Mutating a nanobody against a NifU domain protein

The target is the NIF system FeS cluster assembly NifU N-terminal domain-containing protein from Rhabditida.

Target sequence: MAFRLVPSTVRALSCPKVPLVTSTAKYHEKVIDHYENPRNVGALDKNDPNVGTGIVGAPACGDVMKLQIKVDENGKIVDAKFKTFGCGSAIASSSLATEWIRGKTIEYAGSIKNDQIAKELCLPPVKLHCSMLAQDAIEAALKDYKKKQGTKETAAGGESN

Starting nanobody, numbered sequentially along the chain: EVQLVESGGGTVQPGGSLRLSCEVSGTNFFILAMGWDRQAPGKQRELVATIDEYGDIKYADSVKGRFAISRDKDKNTVYLEMNNLKPEDTAVYYCDVLPVDEDDLRPIRSWGQGTQVTVSS

Predicted starting complex, target first:
């Protein structure tokens, strides 16, 4: 909730769910592209020890984002998937995030900031929370992955010594 | 859907303490936020305290410094430590959670049945 853009004194509807069809006419071309042709929609096995899962949300606005990464032995993100319940900007931010991190290291993914996403998609001020959710989703997925790697080591991971 | 089991209510004298707990159970869910609402006789339901997935906490002004919210993520349980209780704290306290289904991500706010807290002088 620290990353919500809606102050507690503002009505809950100040960040309403935007109808996907009618809102796309006012968005930058990259948002429309990612909305109409989302990259990496889907799911990975959350129980796979090499998959990190991040689920984040903005309860006041109803946006929820799930982002999953599969990481190889070298720290490379070999697969990235997302699912988003929310507005077109939330979908575009998730889609862009997965496109940027796929094929990159977990260090690179951890360096991505919301202002980079917002700038690339030319998000208006009222939609900046969508880029923040995307940053948070990456961070949550990385945290989950790293937690699993610690558990894998203590639980006698799959590789012999 | 999720099920909520509340416990810990009761009657205490002013200055006393109580600890409420609420355990959330079910399958295939992720909790975005947990907390407590209360409704005193003749008053509207009001938020008392919340804790989100990041551990960020909010309190109503009337309970700051006296109440402490916490959660156990492994047990999907939220607690409310209520200290220095006053007659004004007399209310039905409701567990207030915001779970989402991990597959469709639709958030559906849920409340418990409520537990009575009575502070009598």
């Amino acid at each position: 909730m620290a990353f919500r853009l809606v102050p507690s004194t503002v009505r809950a509807l100040s960040c309403p769910k935007v109808p996907l069809v009618t809102s796309t006419a006012k968005y930058h071309e990259k948002v429309i592209d990612h909305y109409e042709n989302p990259r990496n929609v889907g799911a990975l096995d959350k129980n796979d020890p090499n998959v990190g899962t991040g689920i984040v949300g903005a309860p006041a606005c109803g946006d929820v984002m799930k982002l999953q990464i599969k990481v190889d032995e070298n720290g490379k993100i070999v697969d990235a998937k997302f699912k988003t319940f929310g507005c077109g900007s939330a979908i575009a931010s998730s889609s862009l995030a997965t496109e940027w991190i796929r094929g990159k290291t977990i260090e690179y993914a951890g360096s991505i900031k919301n202002d980079q996403i917002a700038k690339e998609l030319c998000l208006p001020p009222v939609k900046l929370h969508c880029s923040m959710l995307a940053q948070d989703a990456i961070e949550a997925a990385l945290k989950d992955y790293k937690k699993k790697q610690g558990t894998k080591e203590t639980a006698a991971g799959g590789e012999s010594n | 859907e999720v099920q909520l089991v509340e416990s810990g209510g009761g009657t205490v004298q002013p200055g006393g303490s109580l600890r409420l707990s609420c355990e959330v159970s079910g399958t295939n869910f992720f909790i975005l936020a947990m907390g407590w609402d209360r409704q005193a006789p003749g008053k509207q339901r009001e938020l008392v305290a919340t804790i989100d997935e990041y551990g960020d906490i909010k309190y109503a002004d009337s309970v700051k410094g006296r109440f402490a919210i916490s959660r156990d993520k492994d047990k999907n349980t939220v607690y409310l430590e209520m200290n220095n209780l006053k007659p004004e704290d007399t209310a039905v306290y409701y567990c207030d959670v915001l779970p989402v289904d991990e597959d469709d991500l639709r958030p559906i706010r849920s409340w418990g049945q409520g537990t009575q807290v009575t502070v009598s002088s």

Every structure and effect described here is a computed prediction, not a measurement.

1. What is the likely effect of R106Q, where the binder's CDR3 residue Arg106 rests against target Phe85? Likely a gain in binding. Gln106 keeps that contact, while the binder shifts and its Ala33 meets target Pro59. The gain may come from this repositioning, and the variant becomes the parent sequence.

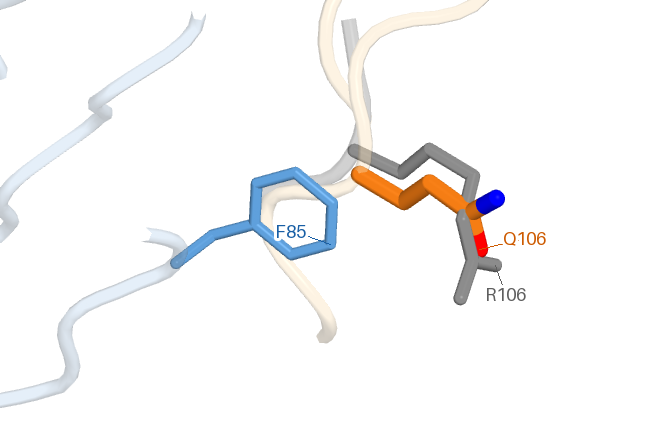
R106Q beside target Phe85, with the old side chain gray, the new one orange and target residues blue. Each close-up shows one of several predicted models, with close polar atoms joined by dashes; some don't hold up in repeat predictions, and the text doesn't count them.

2. Would F30D, L32W, L98V and V100Y make the binder hold more firmly? In CDR1, Phe30 touches target Ile55, and Leu32 target Gly57, Pro59 and Val64; in CDR3, Leu98 touches target Pro59, and Val100 target Val64. No, the predicted hold is far weaker, with no reliable placement. Adding a charge and two bulky rings to these nonpolar contacts may be too disruptive.

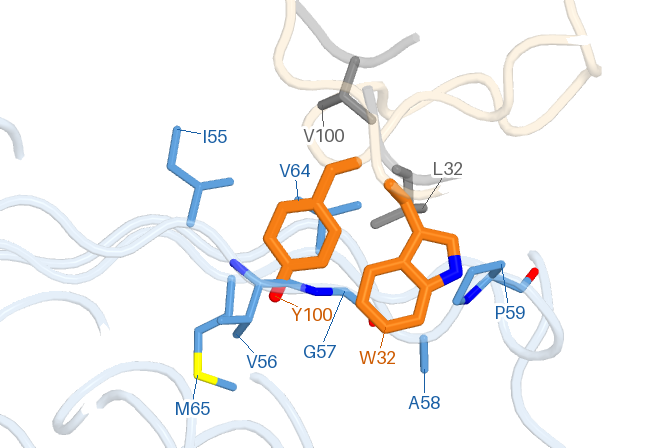
L32W and V100Y overlaid on the parent's pose, near target Gly57, Pro59 and Val64.

3. Do L98D, D104E and P107S improve binding? Leu98 lies against target Pro59, Asp104 grazes target Lys83, and Pro107 meets target Phe85. No, a regression is predicted, and the binder's position becomes uncertain. Making two nonpolar contacts polar is a plausible cause.

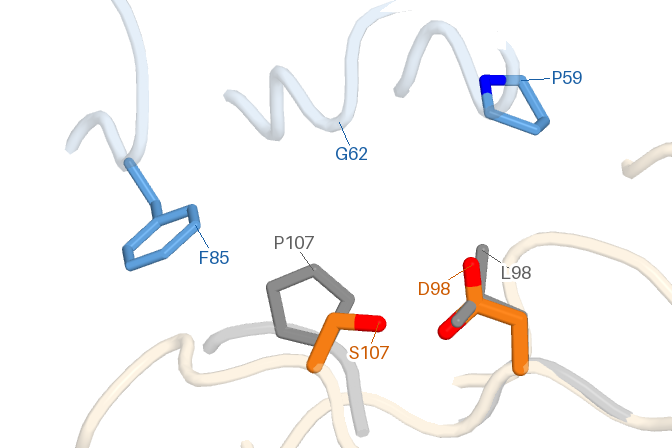
P107S and L98D overlaid on the parent's pose, near target Pro59, Gly62 and Phe85.

4. Before we order L32M, Y54D and P107L, do they hurt binding? Leu32 covers target Gly57, Pro59 and Val64, CDR2's Tyr54 hydrogen-bonds to target Asp136, and Pro107 touches target Phe85. Yes, predicted binding suffers greatly, and no trustworthy complex emerges. Asp54 could repel target Asp136, though the other mutations may share the blame.

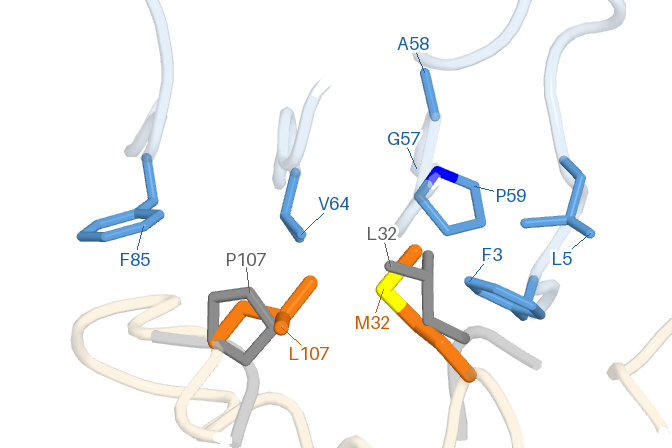
L32M and P107L near target Gly57, Pro59, Val64 and Phe85.

5. Do L32I, Y54W and L98M help or hurt, given that Leu32 touches target Gly57, Pro59 and Val64, Tyr54 bonds to target Asp136, and Leu98 meets target Pro59? They are predicted to hurt. The binder shifts, and Met98 stays on target Pro59, but Ile32 retains only target Gly57. Trp54 lies against target Val56 and Asp136 without the hydrogen bond. Either loss could matter.

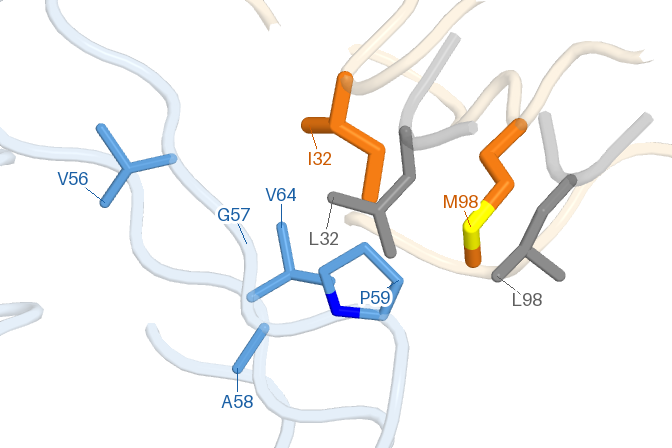
L32I and L98M near target Gly57, Pro59 and Val64.

6. What is the likely effect of F30L, at the ring that leans on target Ile55? Likely a large loss in binding, with no dependable pose. Leucine is also hydrophobic, so shape seems to matter here, perhaps the flatness of a ring.

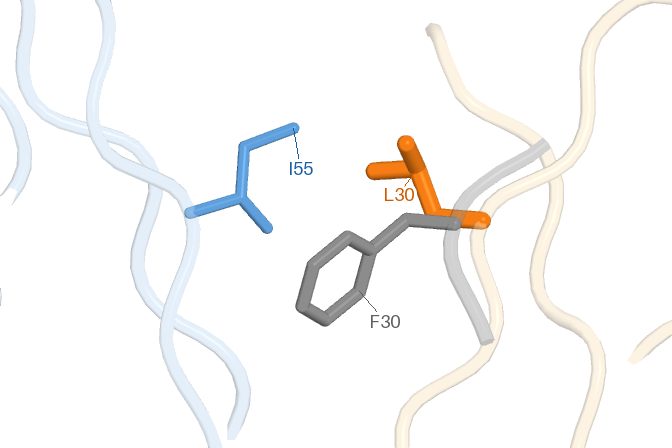
F30L overlaid on the parent's pose, beside target Ile55.

7. Would F30H, at that same contact with target Ile55, give a firmer hold? Yes, a firmer one is predicted. His30 still rests on target Ile55 and also hydrogen-bonds to its backbone. Binder Glu53 gains a bond to the backbone of target Gly57, while Leu32 leaves target Pro59. A flat ring with polar nitrogens seems well suited to this strand, and His30 is carried forward.

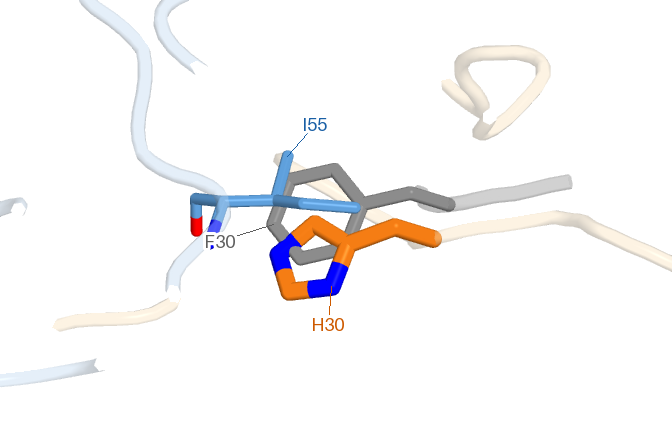
F30H beside target Ile55.

8. Do E53Q, Q106R and I108V improve binding? Glu53 in CDR2 bonds to the backbone of target Gly57, Gln106 now only brushes target Phe85, and Ile108 has no lasting contact. Yes, an improvement is predicted. Gln53 bonds to the backbones of both target Ile55 and Gly57 and touches target Val56. The restored Arg106 lies against target Phe85, while Val108 makes no lasting contact. An amide can both donate and accept hydrogen bonds, which may contribute. All three join the parent sequence.

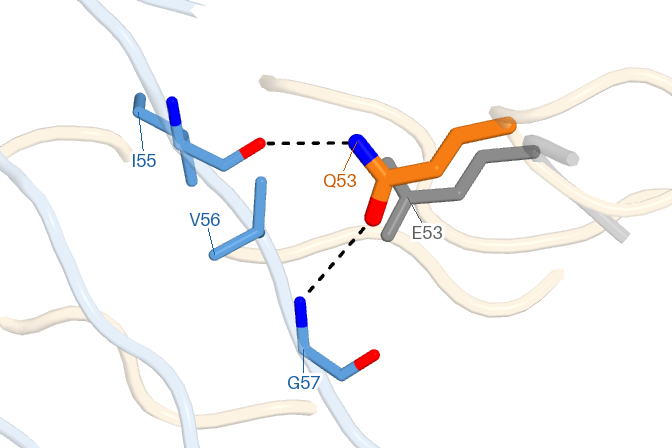
E53Q beside target Ile55, Val56 and Gly57.

9. Before we order N28Q, L32V, Q53L and E102Y, do they hurt binding? Asn28 hydrogen-bonds to target Lys46, Leu32 touches target Val56 and Gly57, and Gln53 bonds to that strand. Glu102 forms a salt bridge with target Lys46, touches target Ile55 and makes a backbone bond with target Lys66. Yes, predicted binding suffers badly, and the binder cannot be placed with confidence. Leucine cannot supply Gln53's side-chain bonds, nor tyrosine the salt bridge, which may explain it.

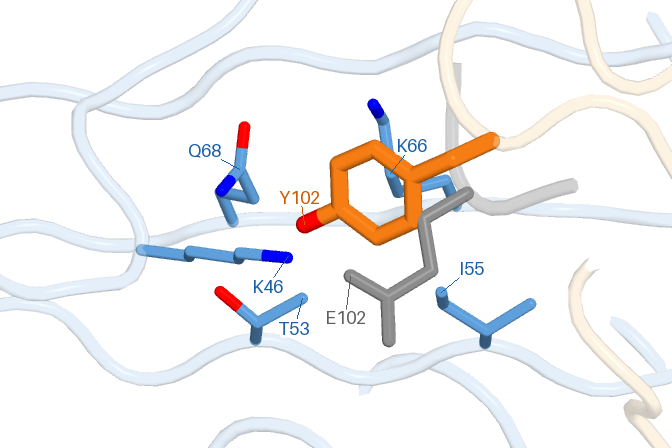
E102Y near target Lys46, Ile55 and Lys66.

10. Does L32T help or hurt, where Leu32 sits on target Val56 and Gly57? It is predicted to hurt greatly, leaving no credible pose. Threonine is shorter, more polar and branched nearer the backbone, so it probably cannot fill leucine's space.

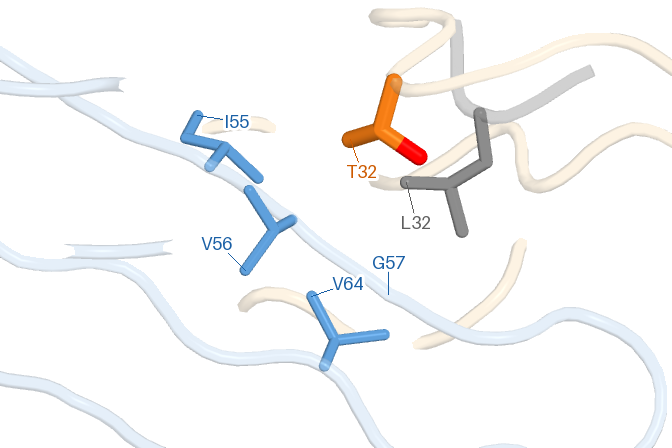
L32T near target Val56 and Gly57.

11. What is the likely effect of Q53E, D56N, L105V and V108T? Gln53 bonds to target Ile55 and Gly57, Leu105 nestles among target Val64, Lys66, Lys83 and Thr84, and binder Asp56 and Val108 have no lasting contacts. Likely no real change. The binder shifts, Glu53 keeps only its bond to target Gly57, Val105 loses target Val64, and Asn56 and Thr108 remain uninvolved. The contacts do not explain why these losses are tolerated. The parent sequence stays.

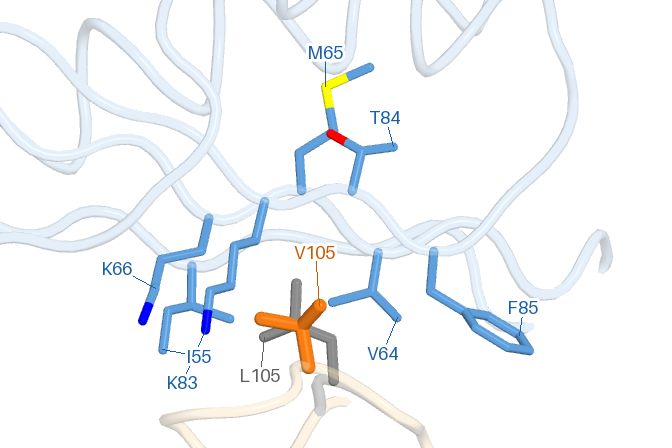
L105V among target Val64, Lys66, Lys83 and Thr84.

12. Would H30I, L98D and R106I give a firmer hold? His30 bonds to and touches target Ile55, Leu98 meets target Pro59, and Arg106 meets target Phe85. No, a far weaker one is predicted. Ile30 and Asp98 still touch their partners, but position 30 loses its hydrogen bond and Ile106 leaves target Phe85. Neighboring contacts rearrange too, with Pro107 losing target Val64. The missing ring at 30 may contribute, as with F30L.

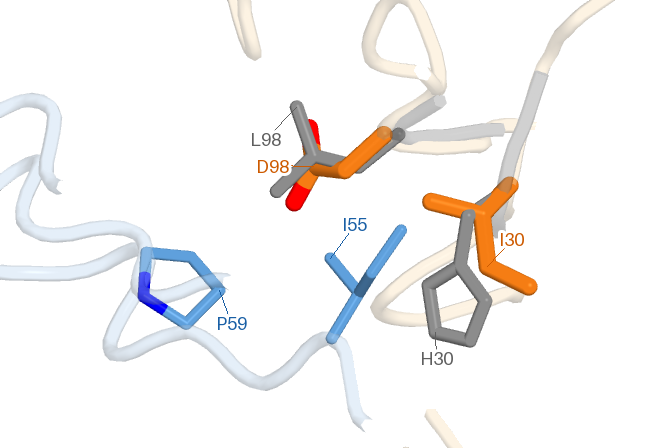
L98D and H30I beside target Pro59 and Ile55.

13. Do N28E, D104Y, L105V and P107L improve binding? Asn28 bonds to target Lys46, Asp104 skims target Phe85, Leu105 sits among target Val64, Lys66, Lys83 and Thr84, and Pro107 touches target Val64 and Phe85. No, a large regression is predicted, with no reliable arrangement. Since Val105 was tolerated in step 11, suspicion falls more on the other three.

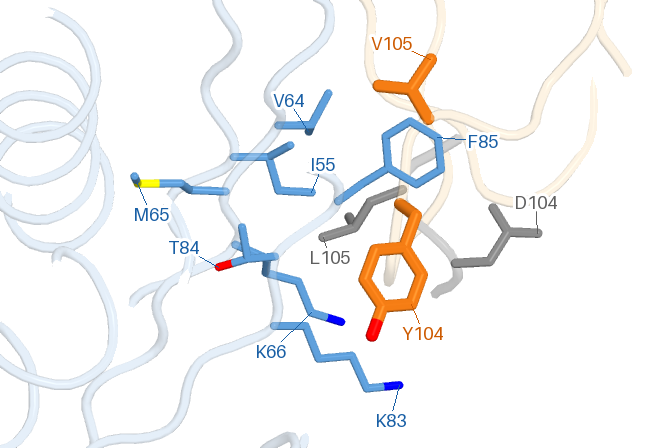
L105V and D104Y overlaid on the parent's pose, near target Val64, Lys83 and Phe85.

14. Before we order P107A, at the proline touching target Val64 and Phe85, does it hurt binding? Yes, predicted binding suffers. Ala107 keeps neither contact, and Arg106 also leaves target Phe85. Proline's rigid ring probably both supplies a contact surface and holds its neighbor in place.

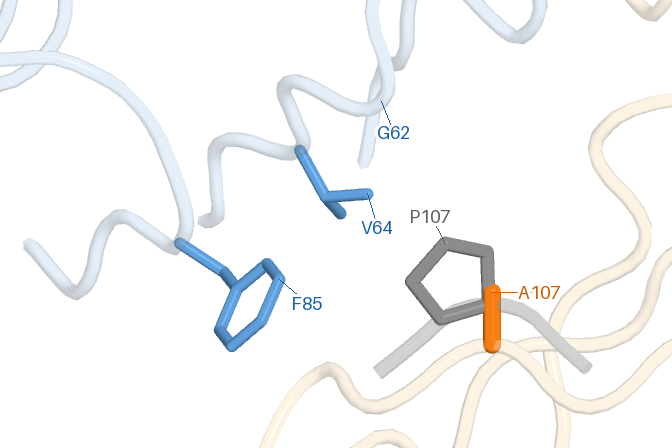
P107A near target Val64 and Phe85.

15. Do Y54K, D56T, P99W and D104E help or hurt? Tyr54 hydrogen-bonds to target Asp136, Asp104 grazes target Phe85, and binder Asp56 and Pro99 have no lasting contacts. They are predicted to help. Lys54 forms a salt bridge with target Asp136, Glu104 brushes target Lys83, and Thr56 and Trp99 make no lasting contact. Salt bridges also appear from framework Asp74 to target Lys147 and from Asp103 to target Lys66, and Pro107 reaches target Gly62. Better charge pairing is a plausible reason, though no mutation is isolated. All four are carried forward.

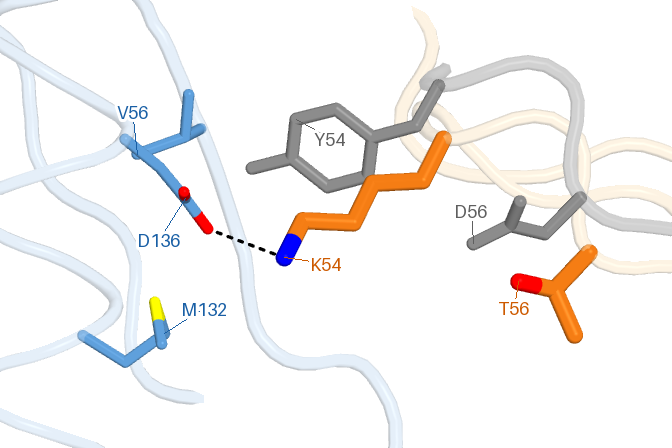
Y54K and D56T near target Val56, Met132 and Asp136.

16. What is the likely effect of N28G, L98K and L105R? Asn28 bonds to target Lys46, Leu98 touches target Pro59, and Leu105 lies among target Val64, Lys66, Lys83 and Thr84. Likely a large loss in binding, with the pose left uncertain. Glycine removes a bonding side chain, and Arg105 would put positive charge beside two target lysines; both may contribute.

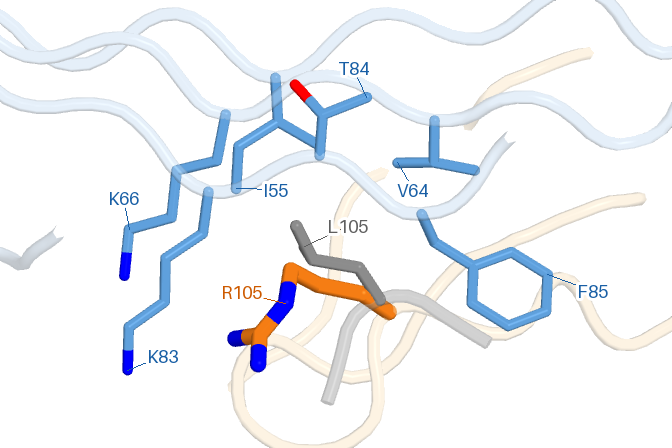
L105R among target Val64, Lys66, Lys83 and Thr84.

17. Would L32Q, K54Y, E104Q and P107F give a firmer hold? Leu32 touches target Gly57, Lys54 pairs with target Asp136, Glu104 grazes target Lys83, and Pro107 meets target Gly62, Val64 and Phe85. No, the predicted hold is far weaker. Gln32 only skims target Pro59, and Tyr54 and Gln104 lose contact. Phe107 spreads over target residues from Gly57 to Val64 but leaves target Phe85. Gln53's bond to target Ile55 disappears, as do the links from Glu102 and Asp103 to target Lys66. The ring's broader contact apparently cannot offset these losses.

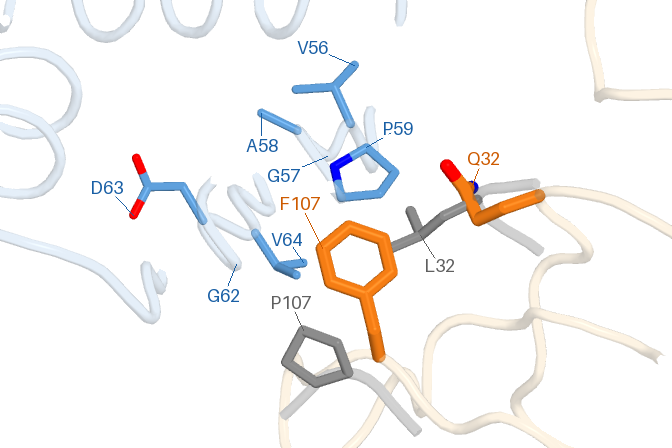
P107F and L32Q near target Gly57, Pro59, Gly62 and Val64.

The best design comes from step 15 and differs from the start by F30H, E53Q, Y54K, D56T, P99W, D104E and I108V. It has a confidently modelled interface and is predicted to bind far better than the start.

Final sequence: EVQLVESGGGTVQPGGSLRLSCEVSGTNFHILAMGWDRQAPGKQRELVATIDQKGTIKYADSVKGRFAISRDKDKNTVYLEMNNLKPEDTAVYYCDVLWVDEDELRPVRSWGQGTQVTVSS

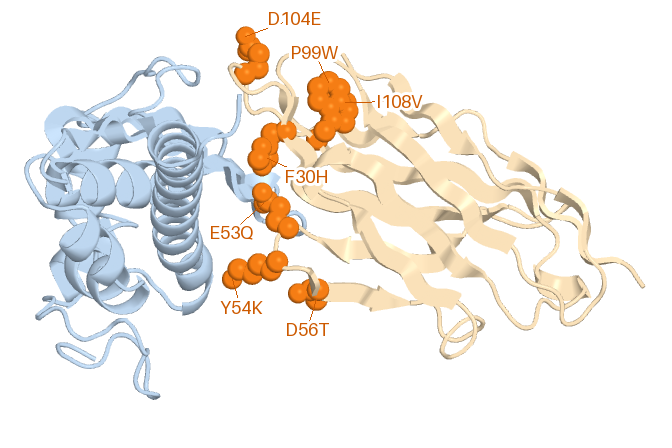
The final complex, with the target pale blue, the binder pale orange and side chains that differ from the start as orange spheres.

Along the target strand from Ile55 to Gly57, the predictions favor a hydrogen-bonding ring at binder position 30 (histidine), leucine at 32 and, less certainly, glutamine at 53. They favor nonpolar Leu98, Val100, Leu105 and Pro107 against target Pro59, Val64 and Phe85, with Arg106 or possibly glutamine alongside. Around these sit complementary charges: binder Lys54 with target Asp136, Asp74 with target Lys147, Asp103 with target Lys66, and Glu102, joined by neutral Asn28, with target Lys46.

The clearest things to avoid, each tested alone, are leucine at 30, threonine at 32 and alanine at 107. On weaker evidence from combined mutations, the predictions also disfavor charge at 98, an acid at 54, arginine at 105 and larger side chains in place of Pro107.